# Tuning a minibinder against a bacterial nuclease

The starting design is a 67-residue minibinder with three helices. It lays its second helix against the target, a putative bacterial pre-16S rRNA nuclease, while its first and third helices meet a neighbouring target loop.

Target sequence: MRIMGLDLGSKTVGVAVSDPLLNVAREVEIIRRKEENKLRQTLARIEELIVEYDVKEIVLGLPLNLDGTEGERAELSREFKDKLERRTGLPVHMWDERLTTVEAIEIMDADGIKPKDREKYVDMIAARVILEGYMEFAGK

Starting binder: MSEEELKEYVEKAKEEYKALRKRYPDMGPEKLLAVVEWFLWKAIKRGDEDMAMILKVVIEIVEKEMQ

This is the structural model for those sequences.
Amino acid sequence: MRIMGLDLGSKTVGVAVSDPLLNVAREVEIIRRKEENKLRQTLARIEELIVEYDVKEIVLGLPLNLDGTEGERAELSREFKDKLERRTGLPVHMWDERLTTVEAIEIMDADGIKPKDREKYVDMIAARVILEGYMEFAGK
Amino acid sequence: MSEEELKEYVEKAKEEYKALRKRYPDMGPEKLLAVVEWFLWKAIKRGDEDMAMILKVVIEIVEKEMQ
Repeated sequence: MRIMGLDLGSKTVGVAVSDPLLNVAREVEIIRRKEENKLRQTLARIEELIVEYDVKEIVLGLPLNLDGTEGERAELSREFKDKLERRTGLPVHMWDERLTTVEAIEIMDADGIKPKDREKYVDMIAARVILEGYMEFAGK
Repeated sequence: MSEEELKEYVEKAKEEYKALRKRYPDMGPEKLLAVVEWFLWKAIKRGDEDMAMILKVVIEIVEKEMQ
């Protein structure tokens, strides 16, 4: 059994999965779509990955404003959570994306990524740090 | 962009900067800049154009601290 972490972008979803022992997370795919509101194929691909990795639980990033308030993007993410729960039957937890920033920077520094190049790696890291933060919070 | 829109973004950026400093009161400005840049790139990836503009102004505020 594994946990899946998701990073919802305007035309992408970053996907990370845990190992079966819930020790580490890794990014496995970035799902792309042509239109922001055309989610059918994206949801179908997530379901395929759920079967492939035997996922039993999902964590989705919650993009709060820095002051902790919710804007339009947080509302869209909560709508995506509801669609995921209905489509998959799995529990979906929201994870405050403000809690991921320090770890993301530490990963990029440890990998020797220079500050000017960091933007290129956001998509490769974002879902992973959401999932890792949730796993640490949940105790496994 | 109108002068009124720019002023509104600047005021919102000052609020976001205060929230950022409240969360990381002792963080050095170089690391704080990296944090804001991460939020900026995430806002761009989500298509949040208003927050992206606000965060660009926050970056300018933090950069002044580095000088």

Every structure and binding change described here is a computational prediction rather than an observation. Each step mutates the parent, meaning the best binder so far.

## 1. Positions 16 and 35

Binder Glu16 hydrogen-bonds to the backbone of target Leu66, and binder Val35 rests on target Ile105. What follows from mutating glutamate 16 to tyrosine and valine 35 to tryptophan?

Result: The variant scores far below the parent and has no reliable bound position. Tryptophan may be too bulky for the valine's place, but either mutation could be responsible.

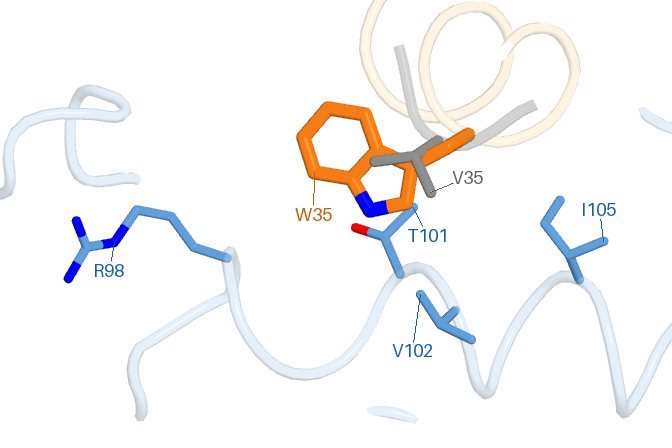
Valine 35 to tryptophan, with the old side chain gray, the new one orange, and target residues, including Thr101 and Ile105, blue. Only one of the repeated predictions is pictured each time, with dashes for its possible hydrogen bonds; a bond that most other predictions lack is treated as absent in the text.

## 2. Position 41

Binder Trp41 lies against target Arg118, Glu119 and Val122. How does tryptophan 41 to aspartate fare?

Result: It underperforms in silico. Asp41 still touches target Glu119 and Val122 but loses Arg118. The smaller surface and a negative charge beside Glu119 may both count against it in this parent.

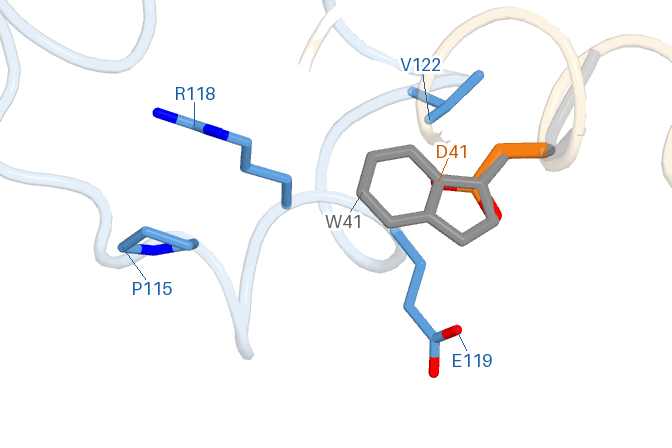
Tryptophan 41 to aspartate, beside target Arg118, Glu119 and Val122.

## 3. Position 42

Binder Lys42 forms salt bridges with target Asp7 and Glu97 and touches Ala126. What does lysine 42 to asparagine do?

Result: It is predicted to impair binding. Asn42 only grazes target Val122 and Ala126. Both bridges vanish, as does one from binder Lys45 to target Asp123. Binder Val35 and Trp38 gain contacts, but these apparently cannot replace the charge pairing.

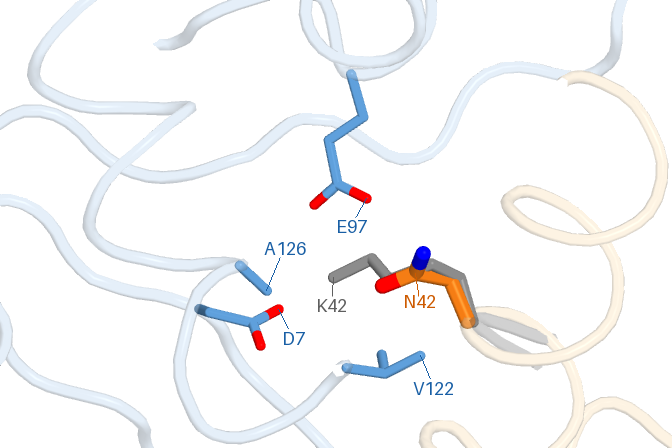
Lysine 42 to asparagine, among target Asp7, Glu97, Val122 and Ala126.

## 4. Position 16

Besides bonding to target Leu66, binder Glu16 sits near the like charge of target Asp67. What comes of glutamate 16 to tryptophan?

Result: The variant scores about level with the parent, which is kept. Trp16 leans on Leu66 without the hydrogen bond, and several contacts shift elsewhere. Relief of the repulsion may offset what is lost.

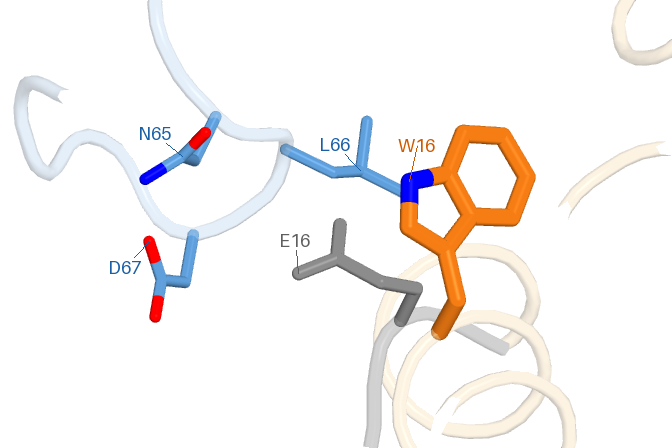
Glutamate 16 to tryptophan, beside target Asn65, Leu66 and Asp67.

## 5. Positions 16 and 41

Binder Glu16 and Trp41 each neighbour a target acid, Asp67 and Glu119 respectively. What if we mutate glutamate 16 to lysine and tryptophan 41 to lysine?

Result: This is a far poorer predicted binder, with no trustworthy placement on the target. Nearby opposite charges evidently guarantee nothing, though the two mutations' effects cannot be separated.

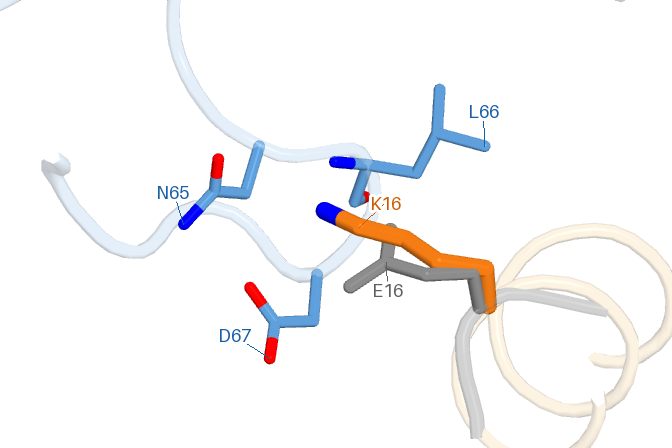
Glutamate 16 to lysine, laid onto the parent's pose near target Asn65, Leu66 and Asp67.

## 6. Positions 24 and 48

Binder Tyr24 hydrogen-bonds to target Thr101 and touches Val102, while binder Asp48 meets target Arg73. How do tyrosine 24 to phenylalanine and aspartate 48 to alanine fare together?

Result: The modelled interface deteriorates sharply, leaving the binding mode uncertain. Losing the hydroxyl, the acid beside Arg73, or both could explain it.

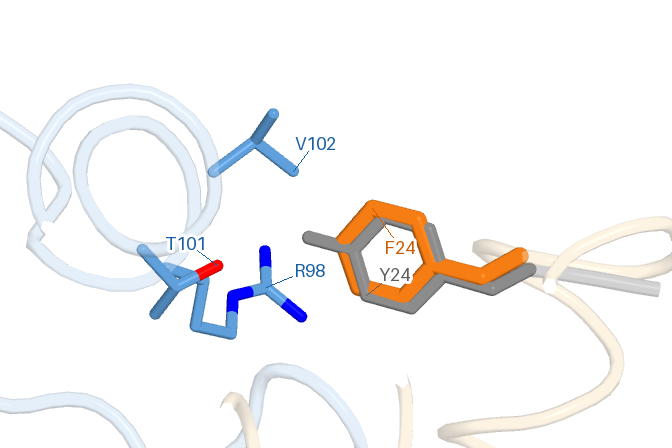
Tyrosine 24 to phenylalanine, near target Arg98, Thr101 and Val102.

## 7. Position 38

Binder Trp38 nestles among target Thr101, Ala104, Met108, Val122, Ile125 and Ala126. What is the effect of tryptophan 38 to phenylalanine?

Result: The variant underperforms severely in silico and cannot be placed with confidence. The smaller ring probably fills this largely hydrophobic pocket less well.

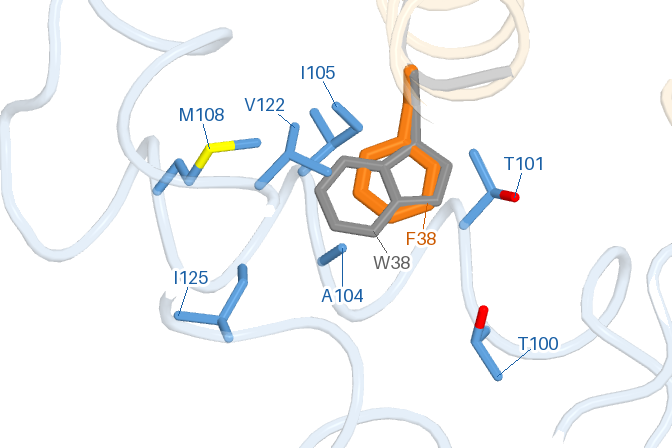
Tryptophan 38 to phenylalanine, among target Thr101, Ala104, Met108, Val122 and Ile125.

## 8. Positions 16 and 55

Binder Glu16 bonds to target Leu66, which binder Leu55 only brushes. What happens with glutamate 16 to lysine plus leucine 55 to isoleucine?

Result: The pair scores far below the parent, and no dependable complex emerges. Both Lys16 variants fare badly, which casts suspicion on that lysine, but neither tests it alone.

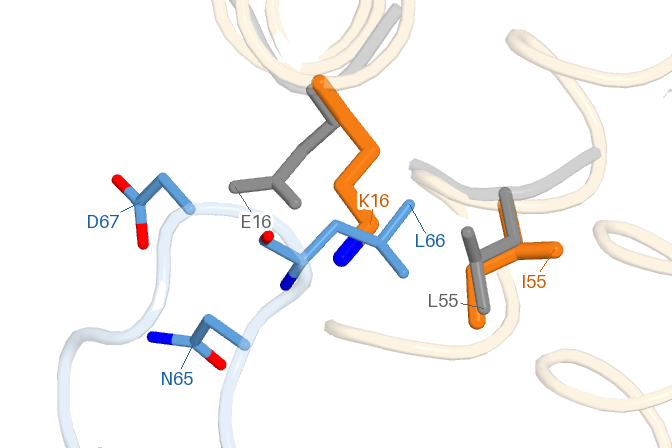
Glutamate 16 to lysine and leucine 55 to isoleucine, laid onto the parent's pose near target Asn65, Leu66 and Asp67.

## 9. Position 45

Binder Lys45 forms a salt bridge with target Asp123, and its backbone hydrogen-bonds to target Ser10. Where does lysine 45 to leucine lead?

Result: Predicted binding is essentially unchanged, and the parent stays. Leu45 keeps the backbone bonds and still touches Asp123, suggesting that this salt bridge is dispensable.

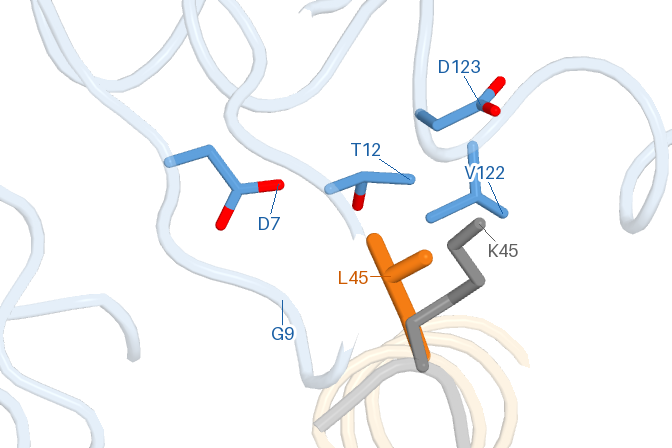
Lysine 45 to leucine, near target Asp7, Val122 and Asp123.

## 10. Positions 15 and 31

Binder Glu15 has no lasting target contact, and binder Lys31 just skims target Val102 and Glu106. What about glutamate 15 to arginine with lysine 31 to arginine?

Result: The variant outperforms the parent in silico, and both mutations are carried forward. Arg31 forms a salt bridge with Glu106, while Arg15 finds no steady partner on the target. Arginine's longer reach at position 31 is the likelier cause, although it is not tested separately.

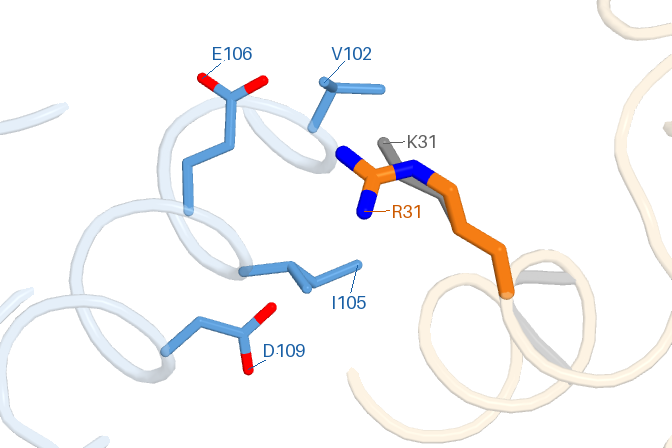
Lysine 31 to arginine, near target Val102, Ile105, Glu106 and Asp109.

## 11. Positions 23 and 42

Binder Arg23 lies against the like-charged target Arg98, and binder Lys42 bridges target Asp7 and Glu97. What do arginine 23 to glutamine and lysine 42 to histidine bring?

Result: They are predicted to impair binding greatly, with no convincing docked arrangement. Histidine, shorter and mostly neutral, probably cannot sustain the lysine's bridges, though Gln23 may contribute.

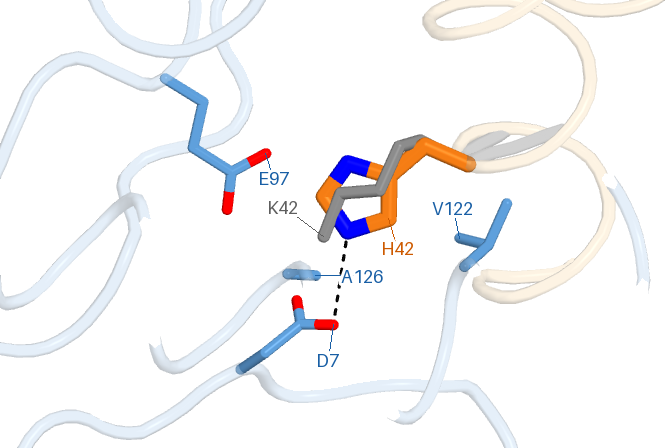
Lysine 42 to histidine, among target Asp7, Glu97, Val122 and Ala126.

## 12. Positions 34 and 42

Binder Ala34 touches target Ile105, while binder Lys42 pairs with the target's acids. How does the design respond to alanine 34 to leucine and lysine 42 to glutamate?

Result: It becomes a much poorer predicted binder whose position is unresolved. Glu42 would likely repel target Asp7 and Glu97, and the larger Leu34 might add crowding.

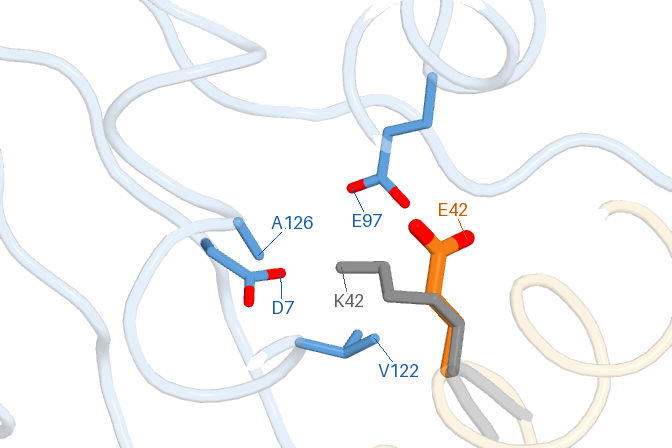
Lysine 42 to glutamate, among target Asp7, Glu97, Val122 and Ala126.

## 13. Positions 23 and 48

Binder Arg23 and Asp48 contact target Arg98 and Arg73 respectively. Arginine 23 to lysine and aspartate 48 to glutamate both preserve charge, so what would you expect?

Result: The variant falls far below the parent in silico, without a credible bound structure. The contacts do not explain so large a drop. Step 6 also replaces Asp48, hinting that this binder loop position is sensitive.

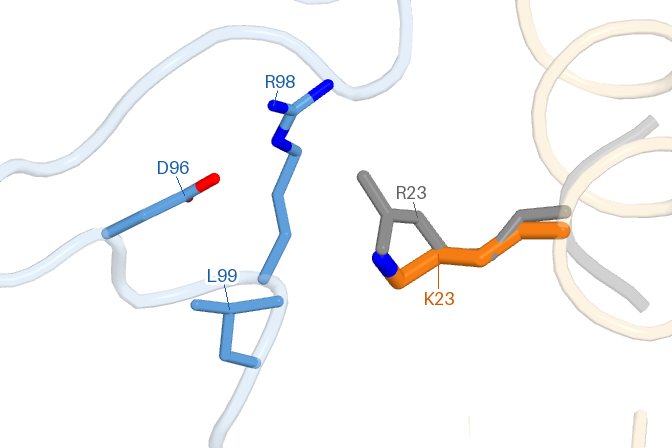
Arginine 23 to lysine, near target Asp96, Arg98 and Leu99.

## 14. Position 51

Met51, in the binder's third helix, rests on target Asn65. What follows from methionine 51 to glutamine?

Result: The modelled interface improves greatly, and this variant becomes the parent. Gln51 only grazes target Asn65 and Leu66, but binder Leu55 now settles on Leu66. Binder Lys45 loses its hydrogen bond to the backbone of target Ser10. A polar side chain may let the helix sit better against the target loop, though these modest shifts hardly explain the size of the gain.

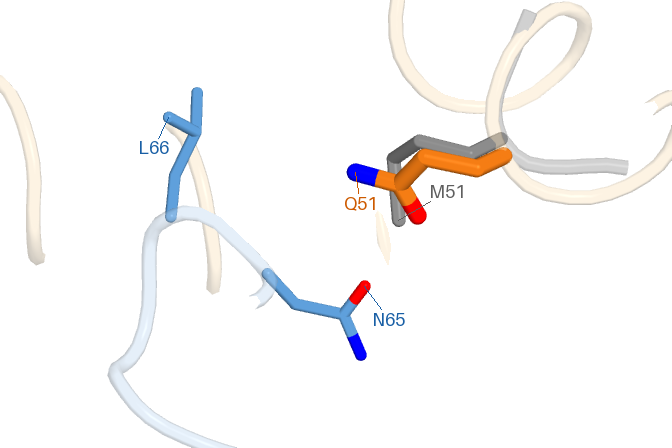
Methionine 51 to glutamine, beside target Asn65 and Leu66.

## 15. Positions 38 and 41

Binder Trp38 occupies the hydrophobic pocket, and binder Trp41 covers target Arg118, Glu119 and Val122. How do tryptophan 38 to phenylalanine and tryptophan 41 to tyrosine compare?

Result: The pair scores below the parent. Tyr41 keeps the same partners, whereas Phe38 loses target Met108, Ile125 and Ala126, pointing to an underfilled pocket as the likely cost.

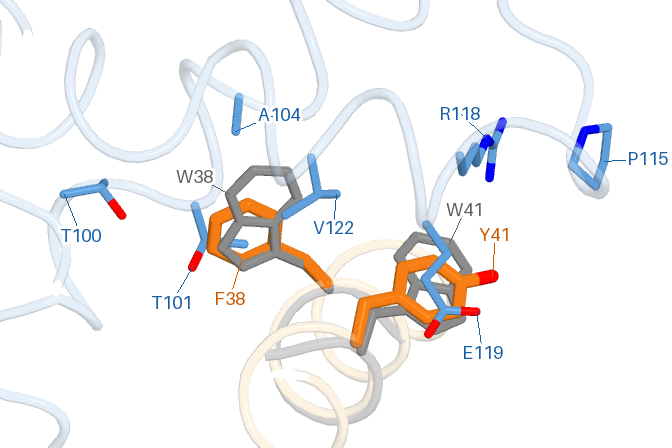
Tryptophan 38 to phenylalanine and tryptophan 41 to tyrosine, near target Thr101, Ala104, Arg118, Glu119 and Val122.

## 16. Position 38

In this parent, Trp38 still reaches target Met108, Ile125 and Ala126. What does tryptophan 38 to phenylalanine do alone here?

Result: The modelled interface deteriorates, though less drastically than in step 7. Phe38 retains only target Thr101, Ala104 and Val122, and binder Lys42 slips off target Val122 and Ala126. This supports the idea that the pocket needs the larger ring.

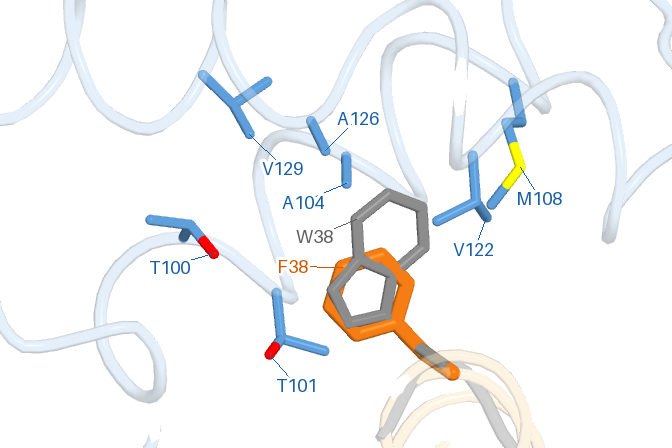
Tryptophan 38 to phenylalanine, among target Thr101, Ala104, Met108, Val122 and Ala126.

## 17. Position 23

Binder Arg23 touches target Arg98 despite their shared positive charge. What comes of arginine 23 to methionine?

Result: The variant performs much like the parent in silico and is not adopted. Met23 keeps the contact without the repulsion, while binder Lys45 trades a salt bridge with target Asp7 for contact with Val122. These changes may cancel, or each may matter little.

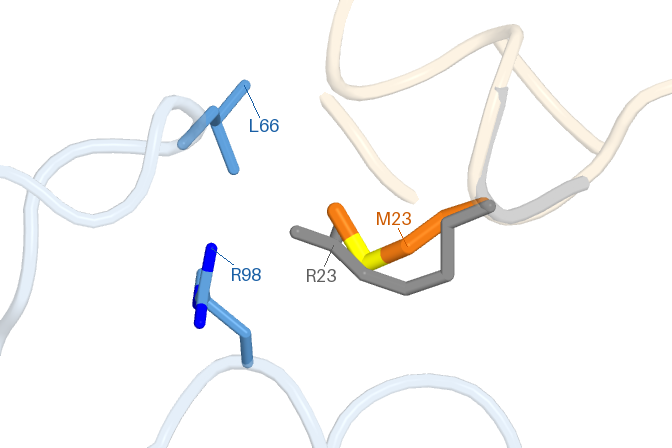
Arginine 23 to methionine, near target Leu66 and Arg98.

## 18. Position 41

Binder Trp41 still lies over target Arg118, Glu119 and Val122. How does tryptophan 41 to aspartate fare in the current parent?

Result: Predicted binding barely moves, so the parent is retained. Asp41 touches only the like-charged Glu119, and contacts shift around binder Lys42 and Lys45. The same mutation is costly in step 2, so the mutations adopted since may make the interface less reliant on Trp41.

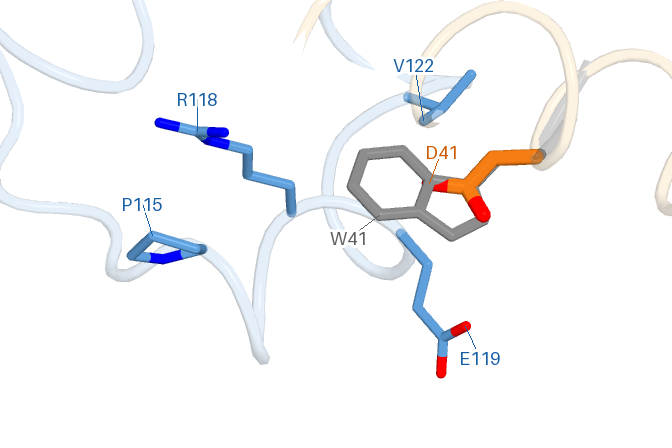
Tryptophan 41 to aspartate, near target Pro115, Arg118, Glu119 and Val122.

## What this target wants from a binder

The best design comes from step 14 and is a far better predicted binder than the start, with a confidently modelled interface. It carries glutamate 15 to arginine, lysine 31 to arginine and methionine 51 to glutamine.

Final binder: MSEEELKEYVEKAKREYKALRKRYPDMGPERLLAVVEWFLWKAIKRGDEDQAMILKVVIEIVEKEMQ

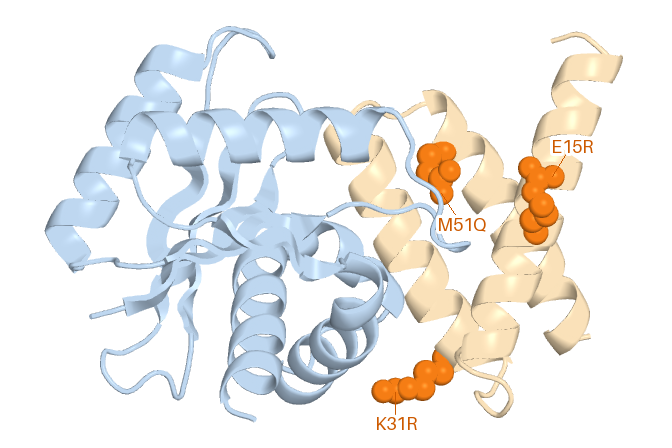
The final complex, with the target pale blue, the binder pale orange and the side chains that differ from the start as orange spheres.

The predictions favor an interface carried by the binder's second helix, with tryptophan at 38 filling the hydrophobic pocket and lysine at 42 pairing with target Asp7 and Glu97. Binder Arg46 shares those acids, and binder Phe39 lies against target Leu66 and Thr101, though neither is tested.

Around this core, the predictions favor glutamine over methionine at binder position 51, with Leu55 resting on target Leu66. They probably also favor arginine at 31, reaching target Glu106. Binder positions 16, 23 and 45 each tolerate a hydrophobic replacement, while tolerance at 41 depends on the parent.

They argue against shrinking the ring at 38 or removing the positive charge at 42. More tentatively, since the evidence comes from paired mutations, they discourage lysine at 16, bulky residues at 34 and 35, and changes to the binder's loop residues Tyr24 and Asp48.